Designing a minibinder for a Planifilum amino-acid N-acetyltransferase

The target is the amino-acid N-acetyltransferase from Planifilum.

Target sequence: MFVIRTAGSGDVPAILRLLQGAGVRQDGVDKHPEHFWVLEEIGDPPRIAGTLGMEIYGRAGLLRSFVVERERWNPQVGVKFFLLALSAARERGIDELYLAAPGFLPLFEAIGFSEVDDAELPEPIRGSEHLREAAGSGETRLMRCRLSQVLAGDEGATSVPREHGNGDEFPGGGGP

Starting binder: GDKIYKIDPKSDKLDVPEEDAPVRNLYERTKIRLPEILEGKSREEAKEFIEKLENGEFGRNSI

Predicted starting complex, target first:
Amino acid sequence: MFVIRTAGSGDVPAILRLLQGAGVRQDGVDKHPEHFWVLEEIGDPPRIAGTLGMEIYGRAGLLRSFVVERERWNPQVGVKFFLLALSAARERGIDELYLAAPGFLPLFEAIGFSEVDDAELPEPIRGSEHLREAAGSGETRLMRCRLSQVLAGDEGATSVPREHGNGDEFPGGGGP
Amino acid sequence: GDKIYKIDPKSDKLDVPEEDAPVRNLYERTKIRLPEILEGKSREEAKEFIEKLENGEFGRNSI
């Protein structure tokens, strides 16, 4: 069993250890722990098994520092964690989320991300040290989703047979 | 946003309150595509992704 929640100041040491072990940027965790989520494994004691952070620029967000350690979780846990973070970002007033995808583009496209060119990035996101390092490290792809579109509640949200209507289209205009 | 969510790693459902129906619906749509994404035309990528997740290596210099 896992719990997903916003990080607090008490979580900072565990998050830093996860990021250090993964070779990921550690800046900003101690200043803004509330900009990070944790995947907590229920136990005695509980264990912080993963984290995901966001840089916030007005109504735009840049996802960063997605690290998960436990081998016993499955891809569905990772997807649940990621999607719940999107929902939380929308509740905080974010409308557009950006990321630098290291691969696995079909998964991000299925969620509702699309590739963008560097010129399409908002200035603060384009200048982010995190983004510049990720974009310079190889075959990363810049992607964006509009949270109002992917989380709009949709007309395909019936009981979920495999077919569910047209299968491959993202939600496209139904409000909640 | 200071909600707390529980995830059952053995469940194929996202159990959230009704007010979070949009993210549940997004999960259900994404879940339908997961088998194809993991087994289909991107099998080599899916294998590498799964190995990195299982070993805690995913997320370096990226999302």

All structures and binding effects described here are computed, not measured in an experiment.

The first variant, Asp8Leu/Asp12Pro/Leu38Ile, is predicted to bind far worse than the starting binder, which remains the reference. Asp8 originally rests against target Met1, Asp12 grazes target Gln76, and Leu38 has no lasting contact. The variant cannot be placed with confidence, so the cause is unclear.

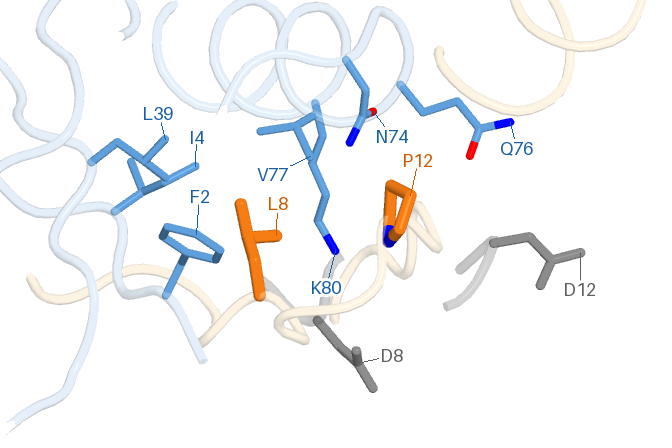
Asp8Leu and Asp12Pro near target Phe2, Gln76 and Lys80, with old side chains in gray, new ones in orange and target residues in blue. In every panel, a dashed line is a polar contact in that particular model; the discussion ignores those that don't recur across predictions.

With Glu36Arg/Phe49Asn, the modelled interaction gets stronger, and this variant becomes the reference. Position 36 stays off the target, while Asn49 lies against target Phe104 as the phenylalanine did. Elsewhere, some contacts go and others appear, including binder Ile7 with target Phe81 and binder Leu34 with target Pro106. The gain may reflect this resettling, but cannot be assigned to either mutation.

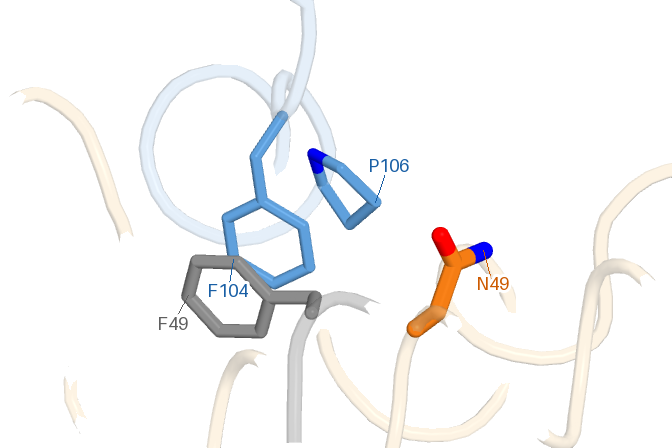
Phe49Asn beside target Phe104 and Pro106, with the old binder laid onto the new pose.

Tyr27Thr/Thr30Gln is strongly disfavored by the calculation. In the reference's first helix, Tyr27 covers target Val79, Lys80 and Leu83, and Thr30 meets target Ala110. No reliable pose emerges for the variant. Plausibly, threonine is too small to replace the ring, though the bulkier Gln30 could also interfere.

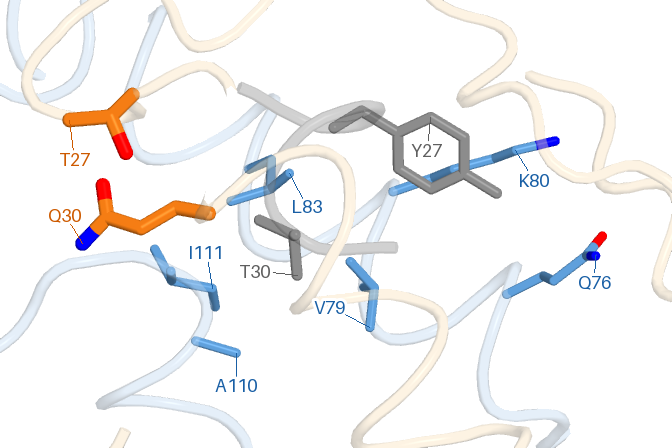
Tyr27Thr and Thr30Gln near target Val79, Lys80, Leu83 and Ala110, with the variant laid onto the earlier pose.

Leu26Phe/Glu54Tyr/Arg60Pro is expected to be a much weaker binder. Phe26 keeps the leucine's contacts with target Leu83, Ile111, Val150 and Leu151 and adds Leu86. Tyr54 gives up a backbone hydrogen bond to target Trp73 to lie against that residue and Phe66, while Pro60 loses the arginine's faint contacts. The pose shifts, and the binder's first helix loses contacts with target Pro106, Glu109 and Ala110.

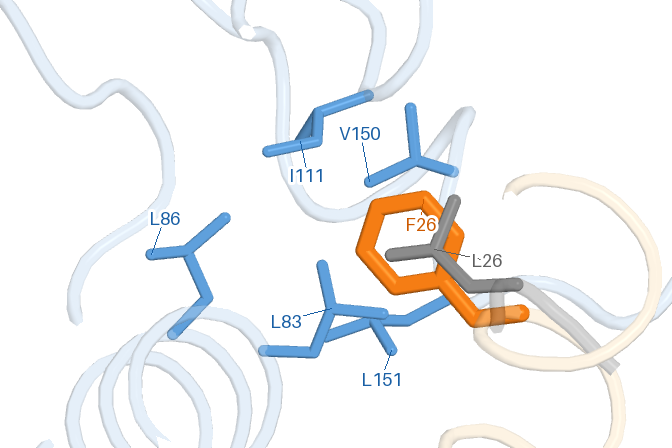
Leu26Phe among target Leu83, Leu86, Ile111, Val150 and Leu151.

Pro9Val/Ser11Thr leaves predicted binding about the same. Both loop replacements do the old jobs: Val9 rests on target Phe2, and Thr11 retains the backbone hydrogen bond to target Lys80. An added bond from Thr11 to target Gln76 brings no evident benefit, and the reference stands.

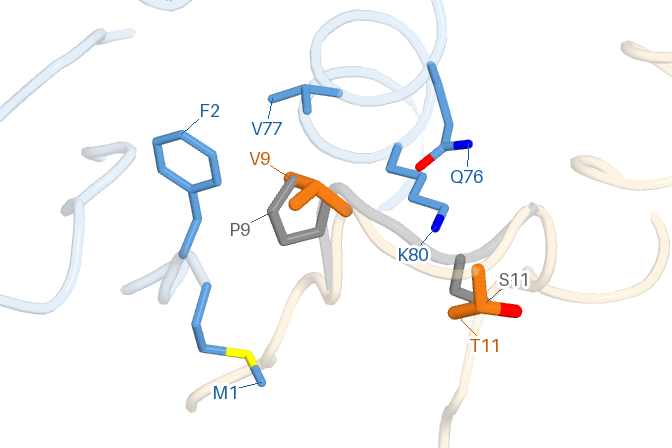
Pro9Val and Ser11Thr near target Phe2, Gln76 and Lys80.

For Tyr27Trp/Leu34Met/Ile37Glu, the modelled interaction is essentially unchanged. Trp27 covers the tyrosine's patch and extends to target Gln76, consistent with a site that suits a large ring. Met34 keeps target Leu107 but lets go of Pro106 and Ala110, and Glu37 leaves the surface. Gains and losses may cancel.

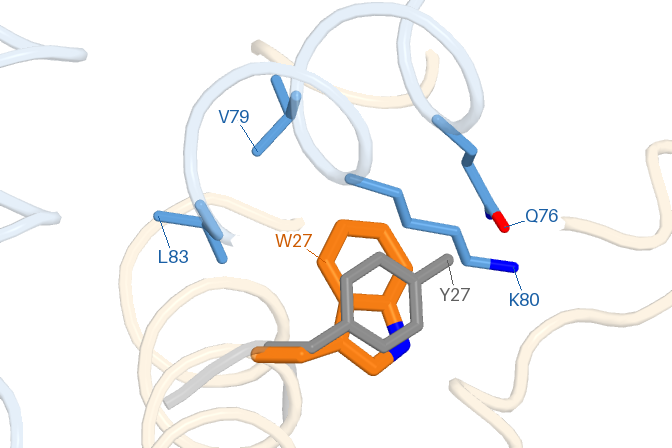
Tyr27Trp against target Gln76, Val79, Lys80 and Leu83.

The calculation neither favors nor disfavors Gly1Gln/Lys6Glu/Leu53Phe. Gln1 loses a backbone hydrogen bond to target Thr6, and position 6 only brushes the target with either charge. In the second helix, Phe53 preserves the leucine's contacts with target Trp73 and Pro75 and reaches Val79 and Phe104, suggesting there is room for a ring.

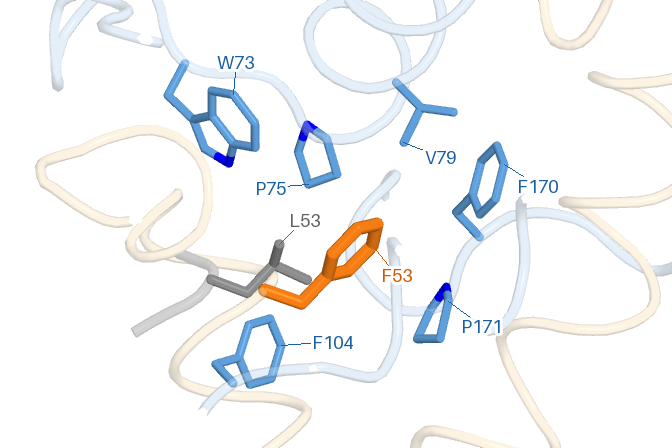
Leu53Phe near target Trp73, Pro75, Val79 and Phe104.

Asp12Gly/Phe58Ile is a far poorer predicted binder. Gly12 gains a backbone hydrogen bond to target Lys80. Phe58, in the binder's last loop, had been nestled among target Phe66, Trp73, Phe104, Leu107 and Phe108, whereas Ile58 reaches only Phe104 and Pro106. Vacating that largely aromatic pocket is a likely cost, although glycine may also loosen its own loop.

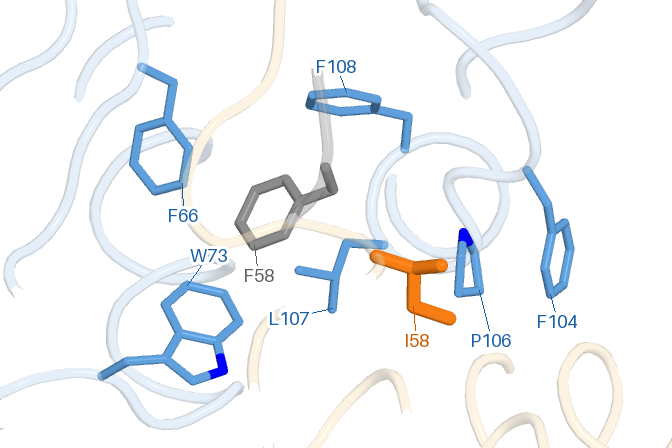
Phe58Ile among target Phe66, Trp73, Phe104, Leu107 and Phe108.

With Leu26Glu/Arg33Phe/Leu38Ala, the modelled interaction gets much weaker. Glu26 abandons the leucine's hydrophobic site, and Ala38 no longer touches target Pro106. The binder shifts, with Phe33 spreading from the arginine's partner, target Ala110, onto Val79, Leu83, Leu107 and Ile111. The cost of burying a charge at position 26 could explain the displacement.

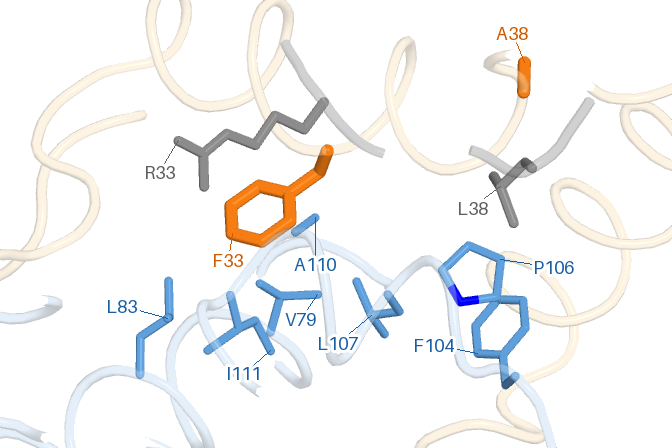
Arg33Phe and Leu38Ala near target Leu83, Pro106, Leu107 and Ala110.

Lys6Glu/Ile37Lys/Asn61Gly is predicted to bind better and takes over as the reference. Glu6 remains peripheral. Lys37 keeps the isoleucine's contacts with target Pro106, Glu109 and Ala110 while adding a salt bridge to Glu109. Where Asn61 only skimmed the surface, Gly61 pairs its backbone with target Phe66, and binder Gly59 does likewise with target Val68. Both the charge pairing and glycine's backbone freedom could contribute.

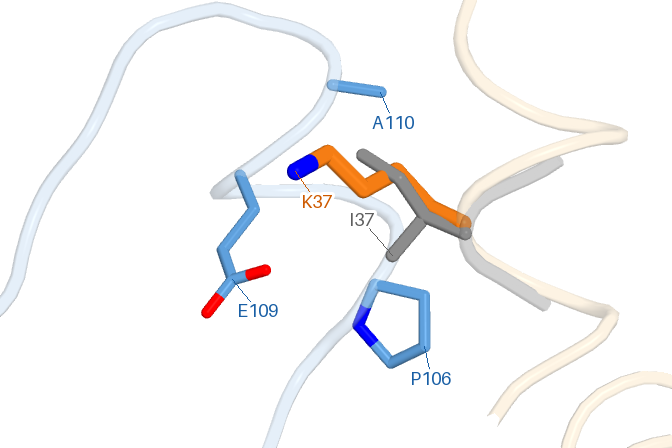
Ile37Lys beside target Pro106, Glu109 and Ala110.

Gly1Phe/Glu54Leu is expected to be a weaker binder. Phe1 brings the previously free terminus onto target Thr6, Ala88 and Arg92, and Leu54 settles on target Pro75, which the glutamate hardly touched. Binder Thr30 loses target Ala110, but the contacts do not clearly account for the decline.

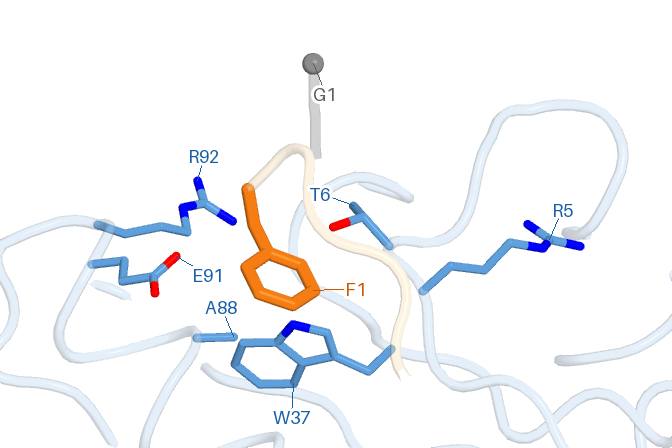
Gly1Phe near target Thr6, Ala88 and Arg92, with the old binder laid onto the new pose.

Leu26Phe/Arg60Gln is predicted to bind about as well as the reference. Phe26 again adds target Leu86 to the leucine's contacts. Gln60 removes a positive charge beside target Arg70 and hydrogen-bonds to the backbone of target Val68. Since Phe26 is tolerated here, the earlier loss with it more likely involves Glu54Tyr or Arg60Pro.

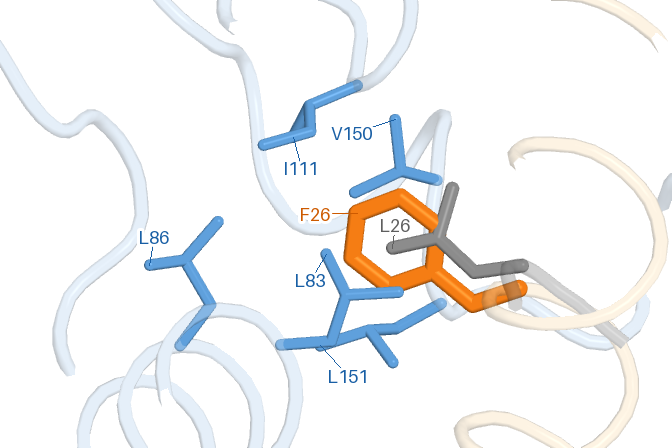
Leu26Phe against target Leu83, Leu86, Ile111, Val150 and Leu151.

Ile32Glu/Asn49Phe is favored by the calculation and becomes the reference. Position 32 makes no lasting contact either way, so glutamate may simply suit an exposed site. Asn49 had come to touch only target Pro106, while the restored phenylalanine spans target Phe104, Pro106 and Leu107. Binder Arg33 also gains a salt bridge to target Glu155. The ring fits this nonpolar patch, but its earlier removal also accompanied a gain, so its own contribution is uncertain.

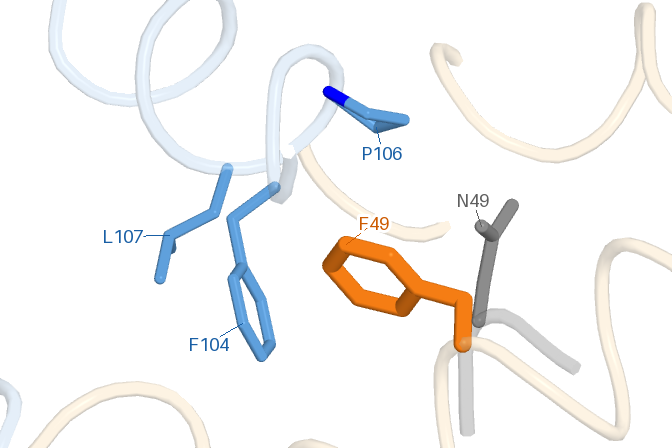
Asn49Phe against target Phe104, Pro106 and Leu107.

Glu6Asp/Phe49Pro is predicted to bind much worse. Asp6 is as peripheral as the glutamate, while Pro49 keeps target Phe104 and Pro106 but loses Leu107. Proline lacks the backbone hydrogen that a helix relies on, so it may disturb the binder's second helix, where Asn55 loses its hydrogen bond to target Arg70.

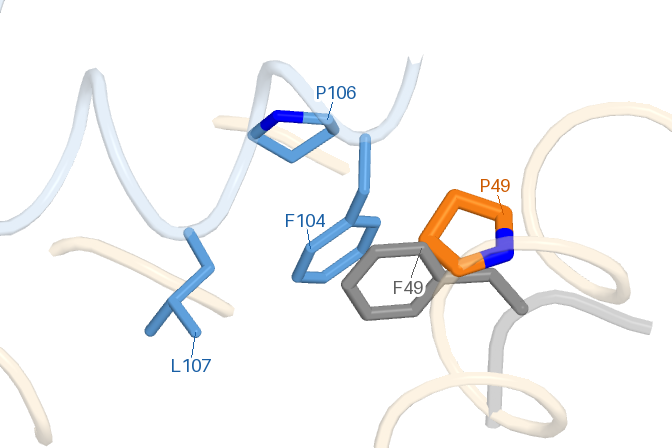
Phe49Pro beside target Phe104, Pro106 and Leu107.

Ile4Val/Phe49Leu makes little difference to the modelled interaction. Val4 rests on target Val3 as the isoleucine did. Leu49 touches the same target residues as Pro49, which suggests that the previous drop owes more to proline's backbone than to losing target Leu107.

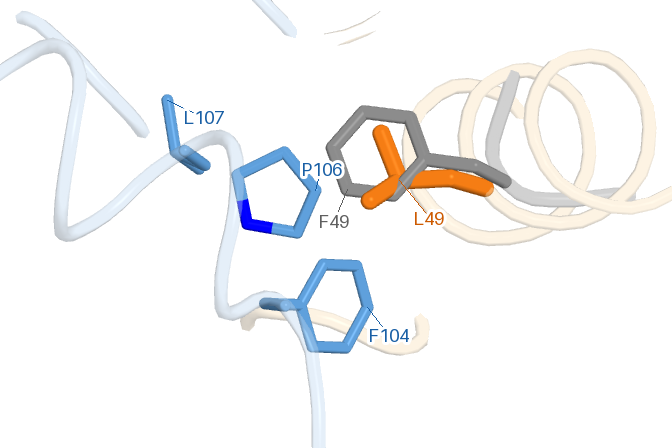
Phe49Leu beside target Phe104, Pro106 and Leu107.

Predicted binding also holds steady with Lys13Arg/Val23Ala. Arg13 retains the backbone hydrogen bond to target Lys80. Val23 sits against target Leu83, Leu84 and Ser87, whereas Ala23 only grazes that area, so this helix position appears to tolerate a smaller side chain.

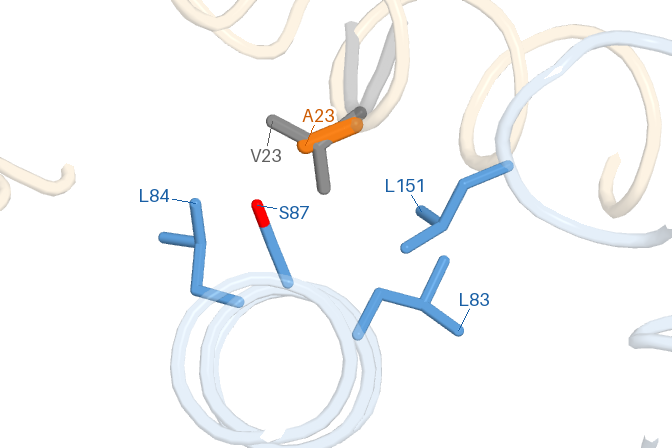
Val23Ala near target Leu83, Leu84, Ser87 and Leu151.

Leu53Phe/Asn55Asp is expected to be neither a stronger nor a weaker binder. Phe53 extends the leucine's reach to target Val79, Leu107 and Phe170, and Asp55 adds a salt bridge to its existing hydrogen bond with target Arg70. The contacts leave the lack of benefit unexplained, and the reference stays.

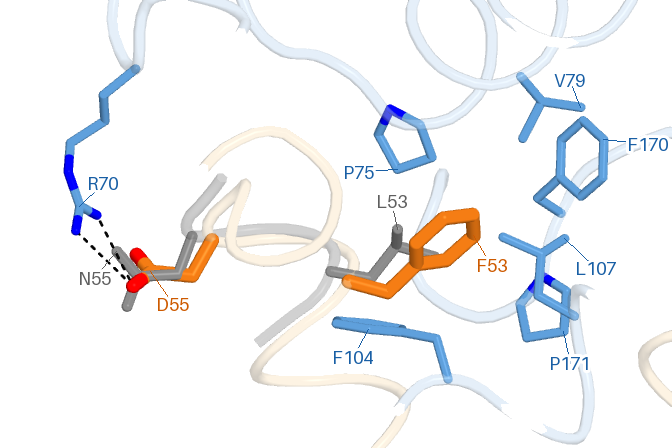
Leu53Phe and Asn55Asp near target Arg70, Val79, Phe104 and Leu107.

The calculation heavily disfavors Ser11Gln/Leu14Tyr/Phe58Tyr. Gln11 adds a hydrogen bond to target Gln76. Tyr14 bonds to the backbone of target Lys80 but loses the leucine's contact with target Leu84. Tyr58 keeps the phenylalanine's neighbors while bringing a hydroxyl into their nonpolar pocket. Either tyrosine could be costly, and binder Asp2 also loses target Thr6 and Arg92.

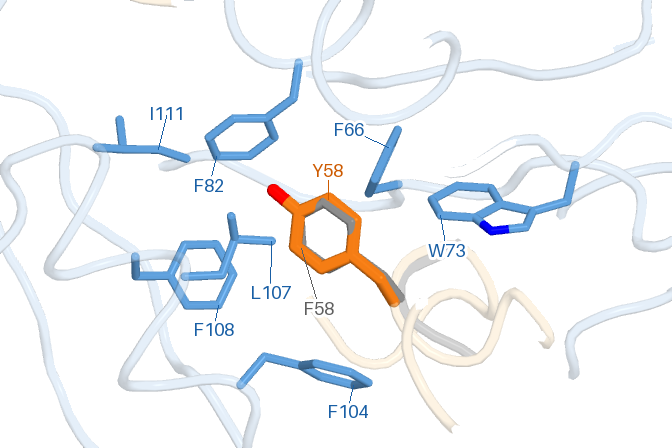
Phe58Tyr among target Phe66, Trp73, Phe82, Phe104, Leu107 and Phe108.

Asp8Asn/Leu26Met is a comparable predicted binder to the reference. Asn8 keeps the aspartate's contacts with target Met1 and Lys80. Met26 stays on target Leu83 and Val150 and trades Ile111 for Leu151, in keeping with a site that accepts various hydrophobic shapes.

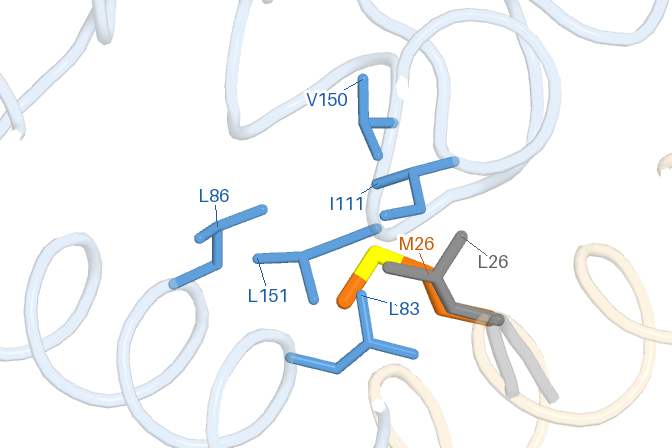
Leu26Met among target Leu83, Ile111, Val150 and Leu151.

The best design overall is the reference established by Ile32Glu/Asn49Phe. It carries Lys6Glu/Ile32Glu/Glu36Arg/Ile37Lys/Asn61Gly, with position 49 back at phenylalanine. It is predicted to bind far better than the starting binder, and its interface is modelled with confidence.

Final binder: GDKIYEIDPKSDKLDVPEEDAPVRNLYERTKERLPRKLEGKSREEAKEFIEKLENGEFGRGSI

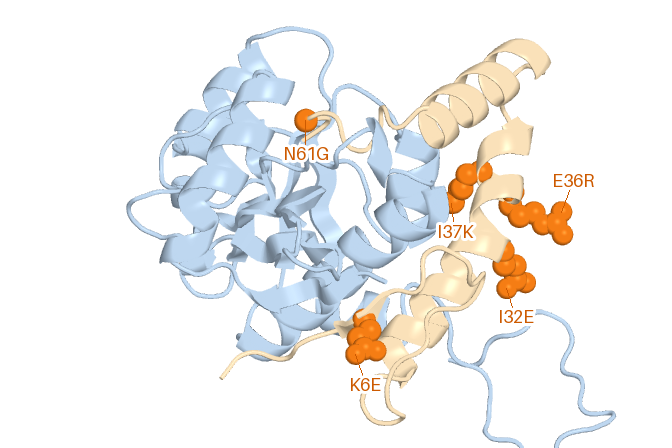
The whole final complex, with the target in pale blue, the binder in pale orange and side chains that differ from the start as orange spheres.

For this target, the predictions favor hydrophobic contacts held between backbone pairings near both ends of the binder. Binder Tyr5 and Ile7 pair with target Ile4 and Phe2, while binder Gly59, Gly61 and Ile63 pair with target Val68, Phe66 and Ser65. Between them, the preferred side chains are leucine at 14 against target Leu84, leucine, methionine or phenylalanine at 26 against target Leu83 and Val150, a large ring at 27 over target Val79 and Lys80, and phenylalanine at 58 in the pocket around target Phe66, Trp73 and Phe108. Binder positions 49 and 53 accept leucine or phenylalanine near target Phe104. Lysine at 37 suits the edge beside target Glu109, although its salt bridge does not persist in the final model.

The predictions argue against a charge at binder position 26, a small residue at 27, proline at 49, and isoleucine or tyrosine at 58. Variants that alter binder Asp12, Leu38 or Glu54 also fare poorly. Every mutation is tested alongside others, so these preferences are inferences, and extra contacts alone often bring no predicted gain.